The target is a DUF4258 domain-containing protein from an Anaerolineales bacterium. Its binding site spans several helices and the adjoining loops, mixing charged side chains with hydrophobic ones.

Target sequence: MTKINFELIREKVREGDYEISVHATERMRRRGITLDHVENAIISGEIIERDPRARPFPKCIFWGFTVPKGESIHVVCSITPKSKVVTVYFPEEDEWARDRYRAGEL

Starting nanobody: DVQLVESGGGLVQPGGSLRLSCAYSGSTSNIEWMDWYRQAPGKERELVAGIIFRRLGGADSTNYADSVKGRFTISRDSAKNTVYLQMNSLKPEDTAVYYCNAFVSISGEGYDYWGQGTQVTVSS

Predicted complex (target, then binder):
Amino acid sequence: MTKINFELIREKVREGDYEISVHATERMRRRGITLDHVENAIISGEIIERDPRARPFPKCIFWGFTVPKGESIHVVCSITPKSKVVTVYFPEEDEWARDRYRAGEL
Amino acid sequence: DVQLVESGGGLVQPGGSLRLSCAYSGSTSNIEWMDWYRQAPGKERELVAGIIFRRLGGADSTNYADSVKGRFTISRDSAKNTVYLQMNSLKPEDTAVYYCNAFVSISGEGYDYWGQGTQVTVSS
Repeated sequence: MTKINFELIREKVREGDYEISVHATERMRRRGITLDHVENAIISGEIIERDPRARPFPKCIFWGFTVPKGESIHVVCSITPKSKVVTVYFPEEDEWARDRYRAGEL
Repeated sequence: DVQLVESGGGLVQPGGSLRLSCAYSGSTSNIEWMDWYRQAPGKERELVAGIIFRRLGGADSTNYADSVKGRFTISRDSAKNTVYLQMNSLKPEDTAVYYCNAFVSISGEGYDYWGQGTQVTVSS
């Protein structure tokens, strides 16, 4: 069974070889999340969740921060058929603890 | 501040083409993305196409409303400080005032700037 290496998304983003979904761009517009925030979260942030069984494609969550405010953001990416930003958001306390753990998992 | 000036609108027959231009000036180094919106009479303003300015390698990221995908192309020429909307295979339902928008982020605060709009009319 081939293991999915979500770390490869970081390299694709550095190369500019990735897509941003329409949904993600709407979220960026509504929340004022910049492309720099998204790319920094993917390149330098932490992968806090991996879902290799996700439909329609395997996906993961990167955790990063806005600047200069330092607000946590989550960037959801899929890796196949092409690296793609699926959505972005500010983690909410009713779904996430300490911005990285699913509520109820602590 | 950012100033936006649209041009290139006009009257065209169905199946025709137009190219809209949005010249941007002022404090342009903080522009994150630019969009084209349109508003037809009696309808809400809707996003048509957007271009996110990429600062790392690679091409700028573009996106389109489903109704124009395959017919419209957004692009920019950063040397001319201009974003374009190439509109092909125009239909009467594309008739609207087209607005250029720029989103600017300064110290974490977002600002939208709007052009005056340019009329596109697709009619026999």

Nothing here rests on binding measurements; every structure and effect is predicted. Numbering is sequential along each chain, not by an antibody scheme. Substituted residues always belong to the binder and the residues they contact to the target. Each mutant is compared with the parent sequence, the best design so far.

The first mutant is Phe53→Met + Gly57→Pro, in CDR2, where Phe53 grazes Leu35 and Gly57 brushes Arg14 to Gly16. As far as binding goes, the pair is predicted to be detrimental. No reliable pose emerges, and such faint contacts do not explain why, though proline may constrain the loop.

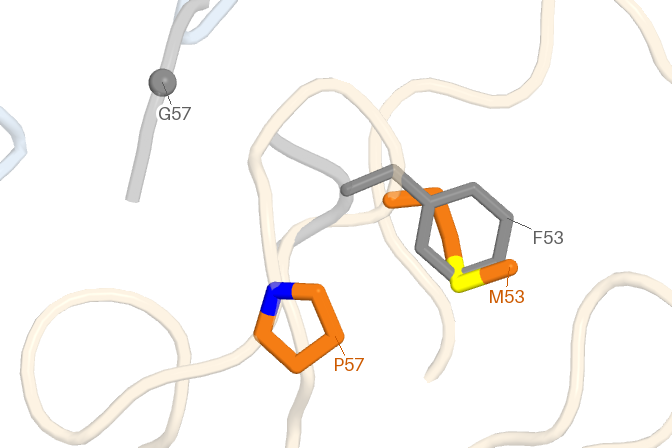
Gly57→Pro + Phe53→Met overlaid on the parent's pose, with old side chains gray, new ones orange and target residues blue, though none is near enough to draw here. Each close-up shows one of several predicted models, with close polar atoms joined by dashes; the text follows the consensus of the predictions, so the two can differ.

Glu32→Met + Gly57→Leu replaces the same glycine and a CDR1 glutamate that rests on Thr34, near the like-charged Asp36. This variant is expected to bind less strongly than the parent sequence. Its placement is uncertain, so removing a repulsive charge is apparently not enough in this combination.

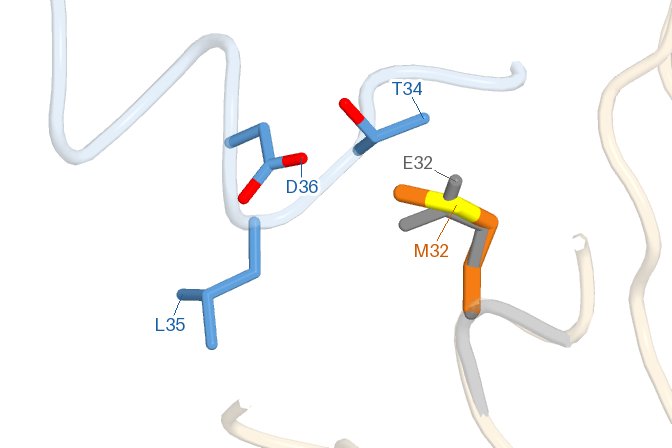
Glu32→Met overlaid on the parent's pose, beside target Thr34, Leu35 and Asp36.

Arg55→Gly + Ser105→Leu removes a salt bridge to Asp36 and enlarges a CDR3 serine that skims Thr34. Incorporating both is predicted to reduce affinity. The binder finds no convincing pose, plausibly for want of the charge pair.

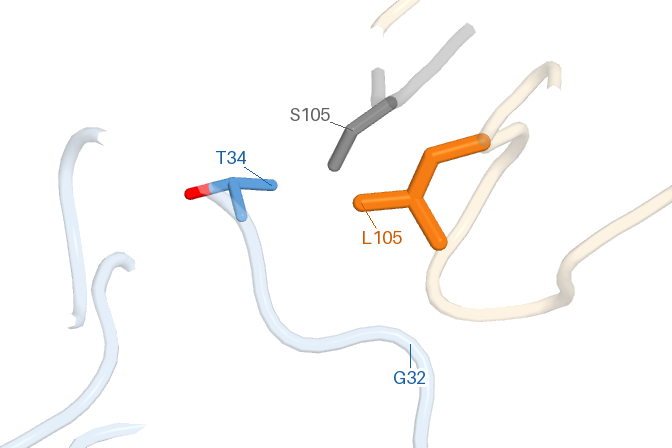
Ser105→Leu with target Gly32 and Thr34.

In Phe53→Arg + Arg54→Lys + Phe103→Arg, the outgoing Phe53 grazes Leu35, Arg54 lies on Tyr18 and hydrogen-bonds to the Gly16 backbone, and Phe103 covers Gly32. For binding, the set is computed to be beneficial, and it becomes the parent sequence. Arg53 remains peripheral, Lys54 bonds to the backbone of both Gly16 and Tyr18, and Arg103 bonds to that of Met28, despite the nearby positive Arg29. Donating hydrogen bonds to exposed backbone probably helps, but no single substitution can be credited.

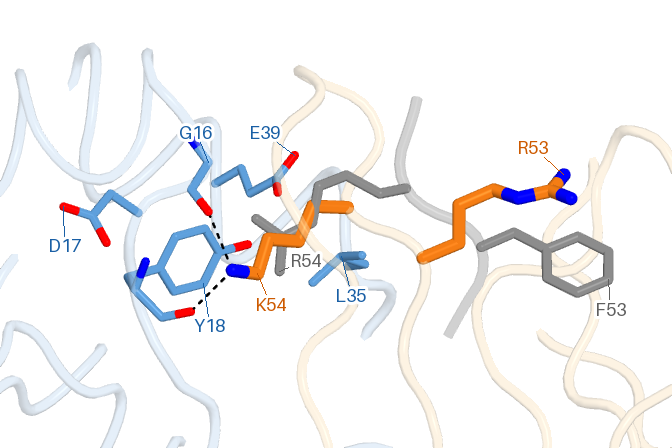
Arg54→Lys + Phe53→Arg with target Gly16, Tyr18, Leu35 and Glu39.

Glu32→Leu + Arg53→His alters two neighbors of target Leu35: Glu32 now bonds to its backbone and packs against it and Thr34, while Arg53 only brushes it. In the model, this mutant seems to bind far less strongly than the parent sequence. No dependable pose remains, perhaps because leucine's side chain cannot hydrogen-bond.

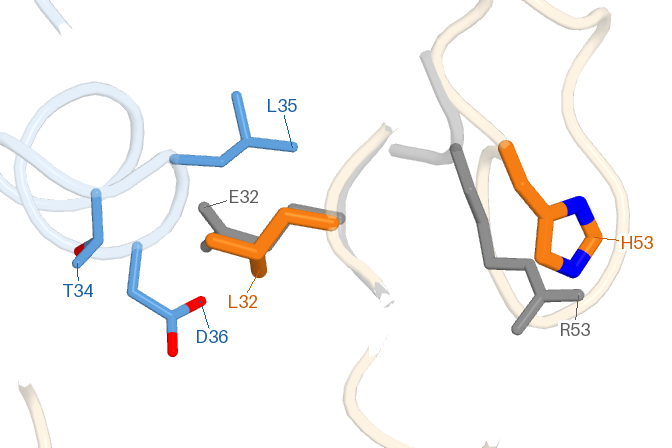
Glu32→Leu + Arg53→His overlaid on the parent's pose, near target Thr34, Leu35 and Asp36.

Gly57→Gln + Gly108→Leu adds side chains where Gly57 skirts Glu15 and Gly16, and Gly108 passes close to Thr34, His37, Val67 and Pro68. Incorporating them is expected to cut affinity sharply. The complex is left ill-defined; the loops may need glycine's small size or flexibility.

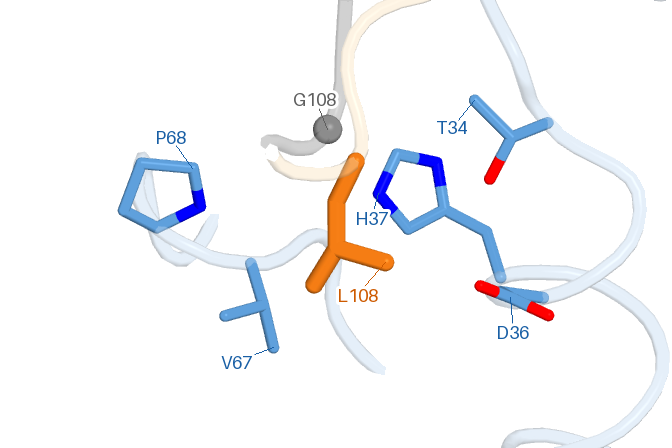
Gly108→Leu with target Thr34, His37, Val67 and Pro68.

Asn101→Trp + Ser107→Gly changes CDR3, where Asn101 hydrogen-bonds to Arg29 and Ser107 lightly meets Val67 and Pro68. The predicted effect on binding is beneficial, and both substitutions join the parent sequence. Neither new residue makes much contact, and binder Asp112 loses a salt bridge to Arg29. However, binder Arg103 gains a bond to the Ile33 backbone, Ser105 bonds to Asp36, and Ile52 packs against Leu35, suggesting an indirect gain from better-seated loops.

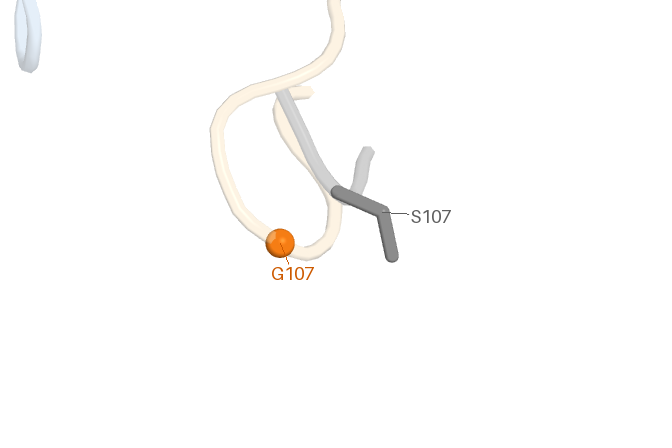
Ser107→Gly, with no target residue near enough to draw.

Arg53→Asn + Gly57→Arg replaces residues with only glancing contacts, to Leu35 and to Glu15 and Gly16 respectively. This variant appears, computationally, to bind less strongly than the parent sequence. Asn53 stays marginal and Arg57 leans on Glu15 without a salt bridge; the contacts do not account for the decline.

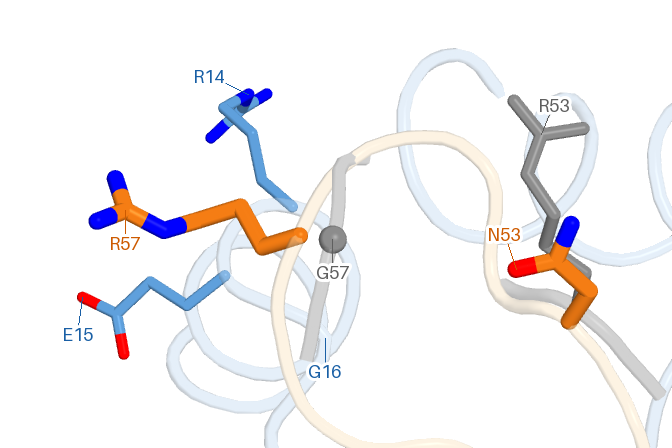
Gly57→Arg + Arg53→Asn with target Arg14, Glu15 and Gly16.

Arg103→Phe + Glu109→Val removes both an arginine bonded to the backbone of Met28, Arg29 and Ile33 and a salt bridge to Lys69. Incorporating the pair is predicted to reduce affinity greatly. No trustworthy pose results. The starting design accommodates Phe103, but this parent may have come to depend on the polar contacts.

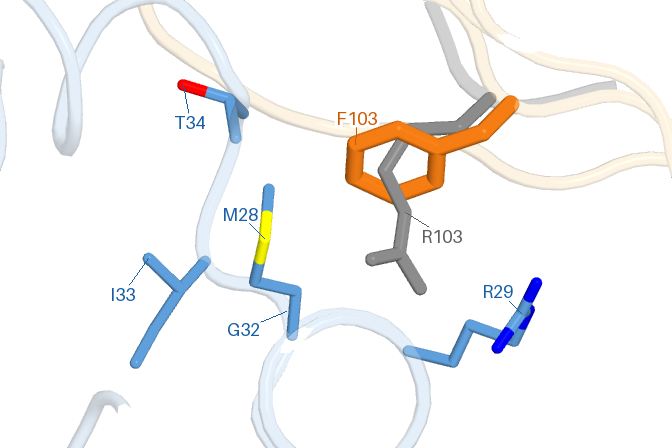
Arg103→Phe with target Met28, Arg29, Gly32 and Ile33.

Gly108→Ile + Glu109→Asp + Gly110→Ser rewrites a stretch in which the Gly108 backbone bonds to His37, Glu109 pairs with Lys69 and Gly110 skims Thr34. For binding, this is modelled as detrimental. Ile108 packs against Val67 and Pro68, but the His37 bond goes, Asp109 finds no lasting partner and Ser110 adds little. Binder Glu32 also lets go of Thr34 and Leu35, so the new packing probably cannot repay the losses.

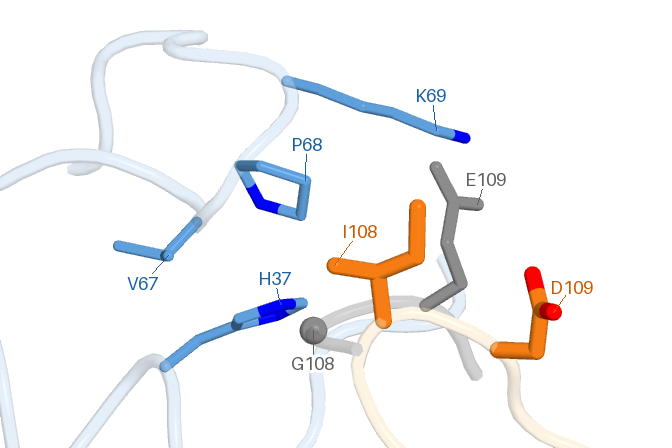
Gly108→Ile + Glu109→Asp with target His37, Val67, Pro68 and Lys69.

In Glu32→Gln + Arg55→Gln + Gly58→Tyr, the old Glu32 holds Thr34 and Leu35, Arg55 bridges to Asp36 and Glu39 and bonds to Asn40, and Gly58 brushes Glu15 and Gly16. The mutant is expected to bind much less strongly than the parent sequence. It has no well-defined pose, and losing the positive charge facing that acidic patch is a likely contributor.

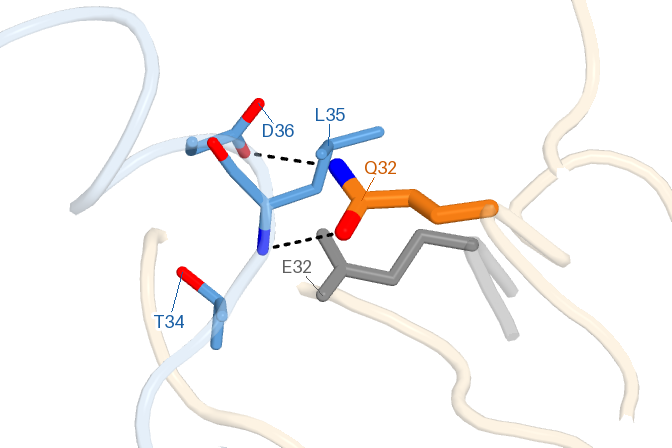
Glu32→Gln with target Thr34, Leu35 and Asp36.

Lys54→Gly + Arg103→Trp replaces two backbone-binding residues, Lys54 at Gly16 and Tyr18, and Arg103 at Met28, Arg29 and Ile33. Incorporating these is computed to reduce affinity. The pose shifts and Gly54 makes no steady contact. Trp103 packs broadly but, of arginine's backbone bonds, keeps only that to Ile33, suggesting that bulk does not make up for lost hydrogen bonds.

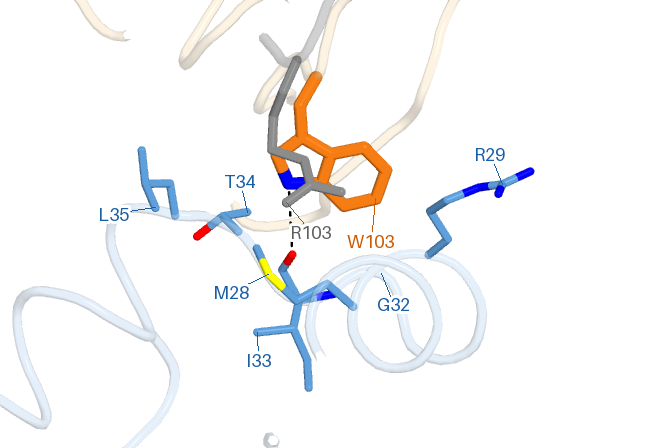
Arg103→Trp, with the parent overlaid on the new pose, beside target Met28, Arg29, Gly32 and Ile33.

Arg55→Lys + Leu56→Asn + Arg103→Phe changes the partner of Asp36 and Glu39, a leucine resting on Arg14, and the arginine anchored around Met28. The predicted effect on binding is strongly detrimental. No credible pose survives even though position 55 stays positive; phenylalanine's inability to replace the Arg103 bonds may again matter.

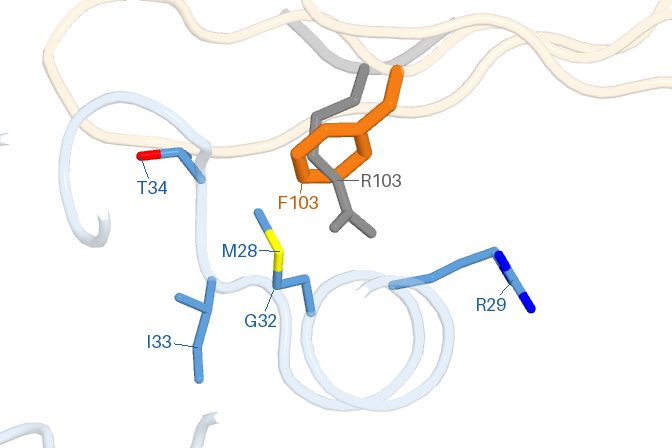
Arg103→Phe with target Met28, Arg29, Gly32, Ile33 and Thr34.

Thr28→Ile + Lys54→Arg + Arg103→Phe alters a CDR1 threonine with no regular target contact and returns both backbone-binding positions to their starting residues. It seems from the prediction that this variant binds far less strongly than the parent sequence. Its pose is unresolved. Residues tolerated at the start may no longer suit the altered loops.

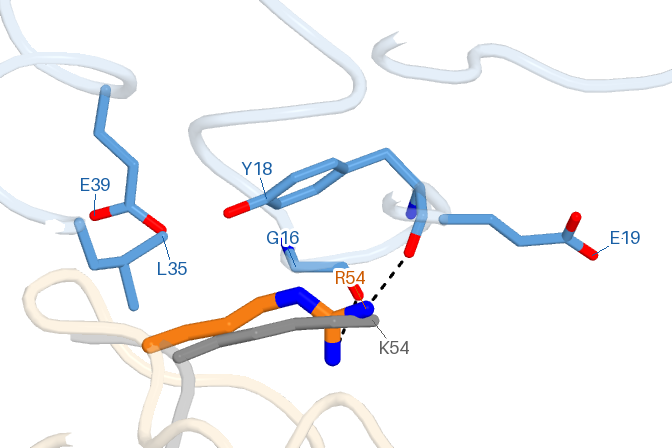
Lys54→Arg with target Gly16, Tyr18, Leu35 and Glu39.

Lys54→Ser + Arg103→Tyr puts hydroxyl groups in place of the charges that engage the backbone around Tyr18 and Met28. Incorporating them is expected to lower affinity steeply. The binder cannot be placed reliably. Serine is probably too short, and tyrosine a poor stand-in for arginine's branched set of donors.

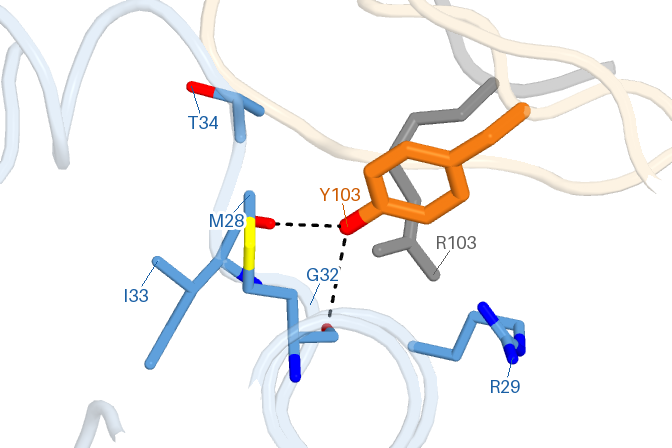
Arg103→Tyr with target Met28, Arg29, Gly32 and Ile33.

Glu32→Arg + Gly110→Lys reverses the charge of a residue that holds Thr34 and Leu35 next to Asp36, and extends a glycine that skims Thr34. As far as binding goes, the pair is predicted to be beneficial, and it enters the parent sequence. Arg32 packs on Leu35 and forms salt bridges with Asp36 and Glu39, while Lys110 lies against Gly32 and Thr34. Binder Arg55 gives up Asp36 and engages Arg14. Turning repulsion into attraction plausibly helps, although Lys110 may share the credit.

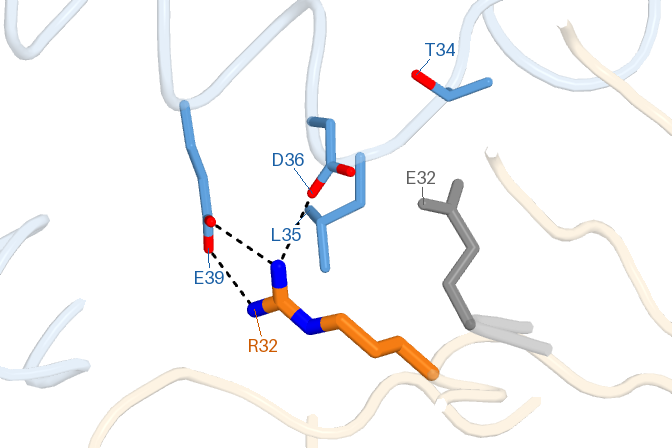
Glu32→Arg with target Thr34, Leu35, Asp36 and Glu39.

Trp33→Ala + Leu56→Ile + Glu109→Arg affects residues packed against Met28 and Arg29, against Glu15, and against Pro68, respectively. This mutant is modelled as binding much less strongly than the parent sequence. No clear pose is found, and the gap left by the tryptophan ring is a reasonable suspect.

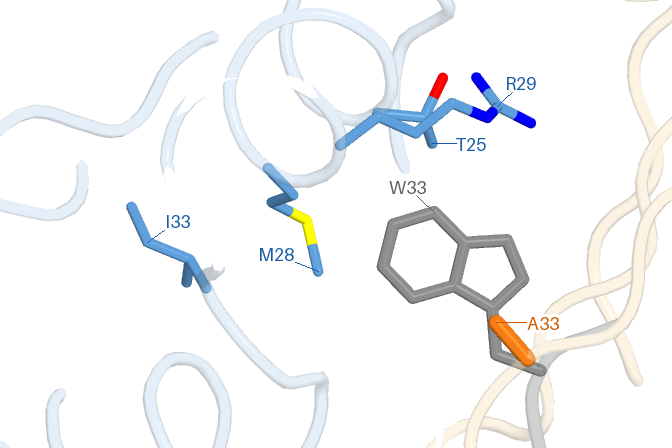
Trp33→Ala overlaid on the parent's pose, with target Thr25, Met28, Arg29 and Ile33.

Arg32→Glu + Ile52→Met changes the arginine paired with Asp36 and Glu39, and an isoleucine seated on Ile20 and Leu35. Incorporating both is predicted to reduce affinity greatly. Met52 keeps the same partners, whereas Glu32 returns to Thr34 and the Leu35 backbone without the salt bridges. Binder Arg55 moves back to Asp36 and releases Arg14. This points toward the charge at position 32, though methionine is not tested alone.

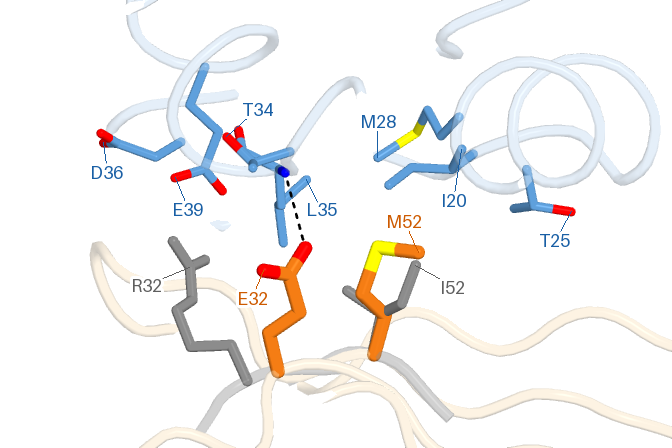
Arg32→Glu + Ile52→Met with target Ile20, Leu35, Asp36 and Glu39.

The best design overall carries Glu32→Arg + Phe53→Arg + Arg54→Lys + Asn101→Trp + Phe103→Arg + Ser107→Gly + Gly110→Lys. It is predicted to bind far better than the start, with moderate confidence in its interface.

Final nanobody: DVQLVESGGGLVQPGGSLRLSCAYSGSTSNIRWMDWYRQAPGKERELVAGIIRKRLGGADSTNYADSVKGRFTISRDSAKNTVYLQMNSLKPEDTAVYYCWARVSIGGEKYDYWGQGTQVTVSS

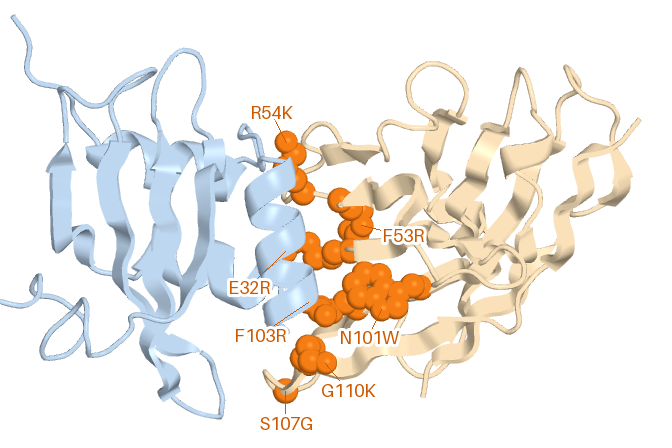
The final complex, with the target pale blue, the binder pale orange and side chains that differ from the start as orange spheres.

The predictions favor a binder that meets target Asp36 and Glu39 with positive charge, here from Arg32 and Arg55. They also favor long hydrogen-bond donors against exposed target backbone: Lys54 at Tyr18, and Arg103 at Met28, Arg29 and Ile33. Hydrophobic packing comes from binder Trp33 on target Met28 and Arg29, and from Ile52 on Ile20 and Leu35. Binder Asp35 and Asn63 give target Arg29 acidic and polar partners, while Ser105 and Lys110 flank target Thr34.

Designs fare worse in the predictions when they put an aromatic ring back at binder position 103, shorten residues 33, 54 or 55, make position 32 neutral or return it to an acid, or replace Gly57 or Gly108. Every mutant carries several substitutions, so these preferences are inferred from combinations.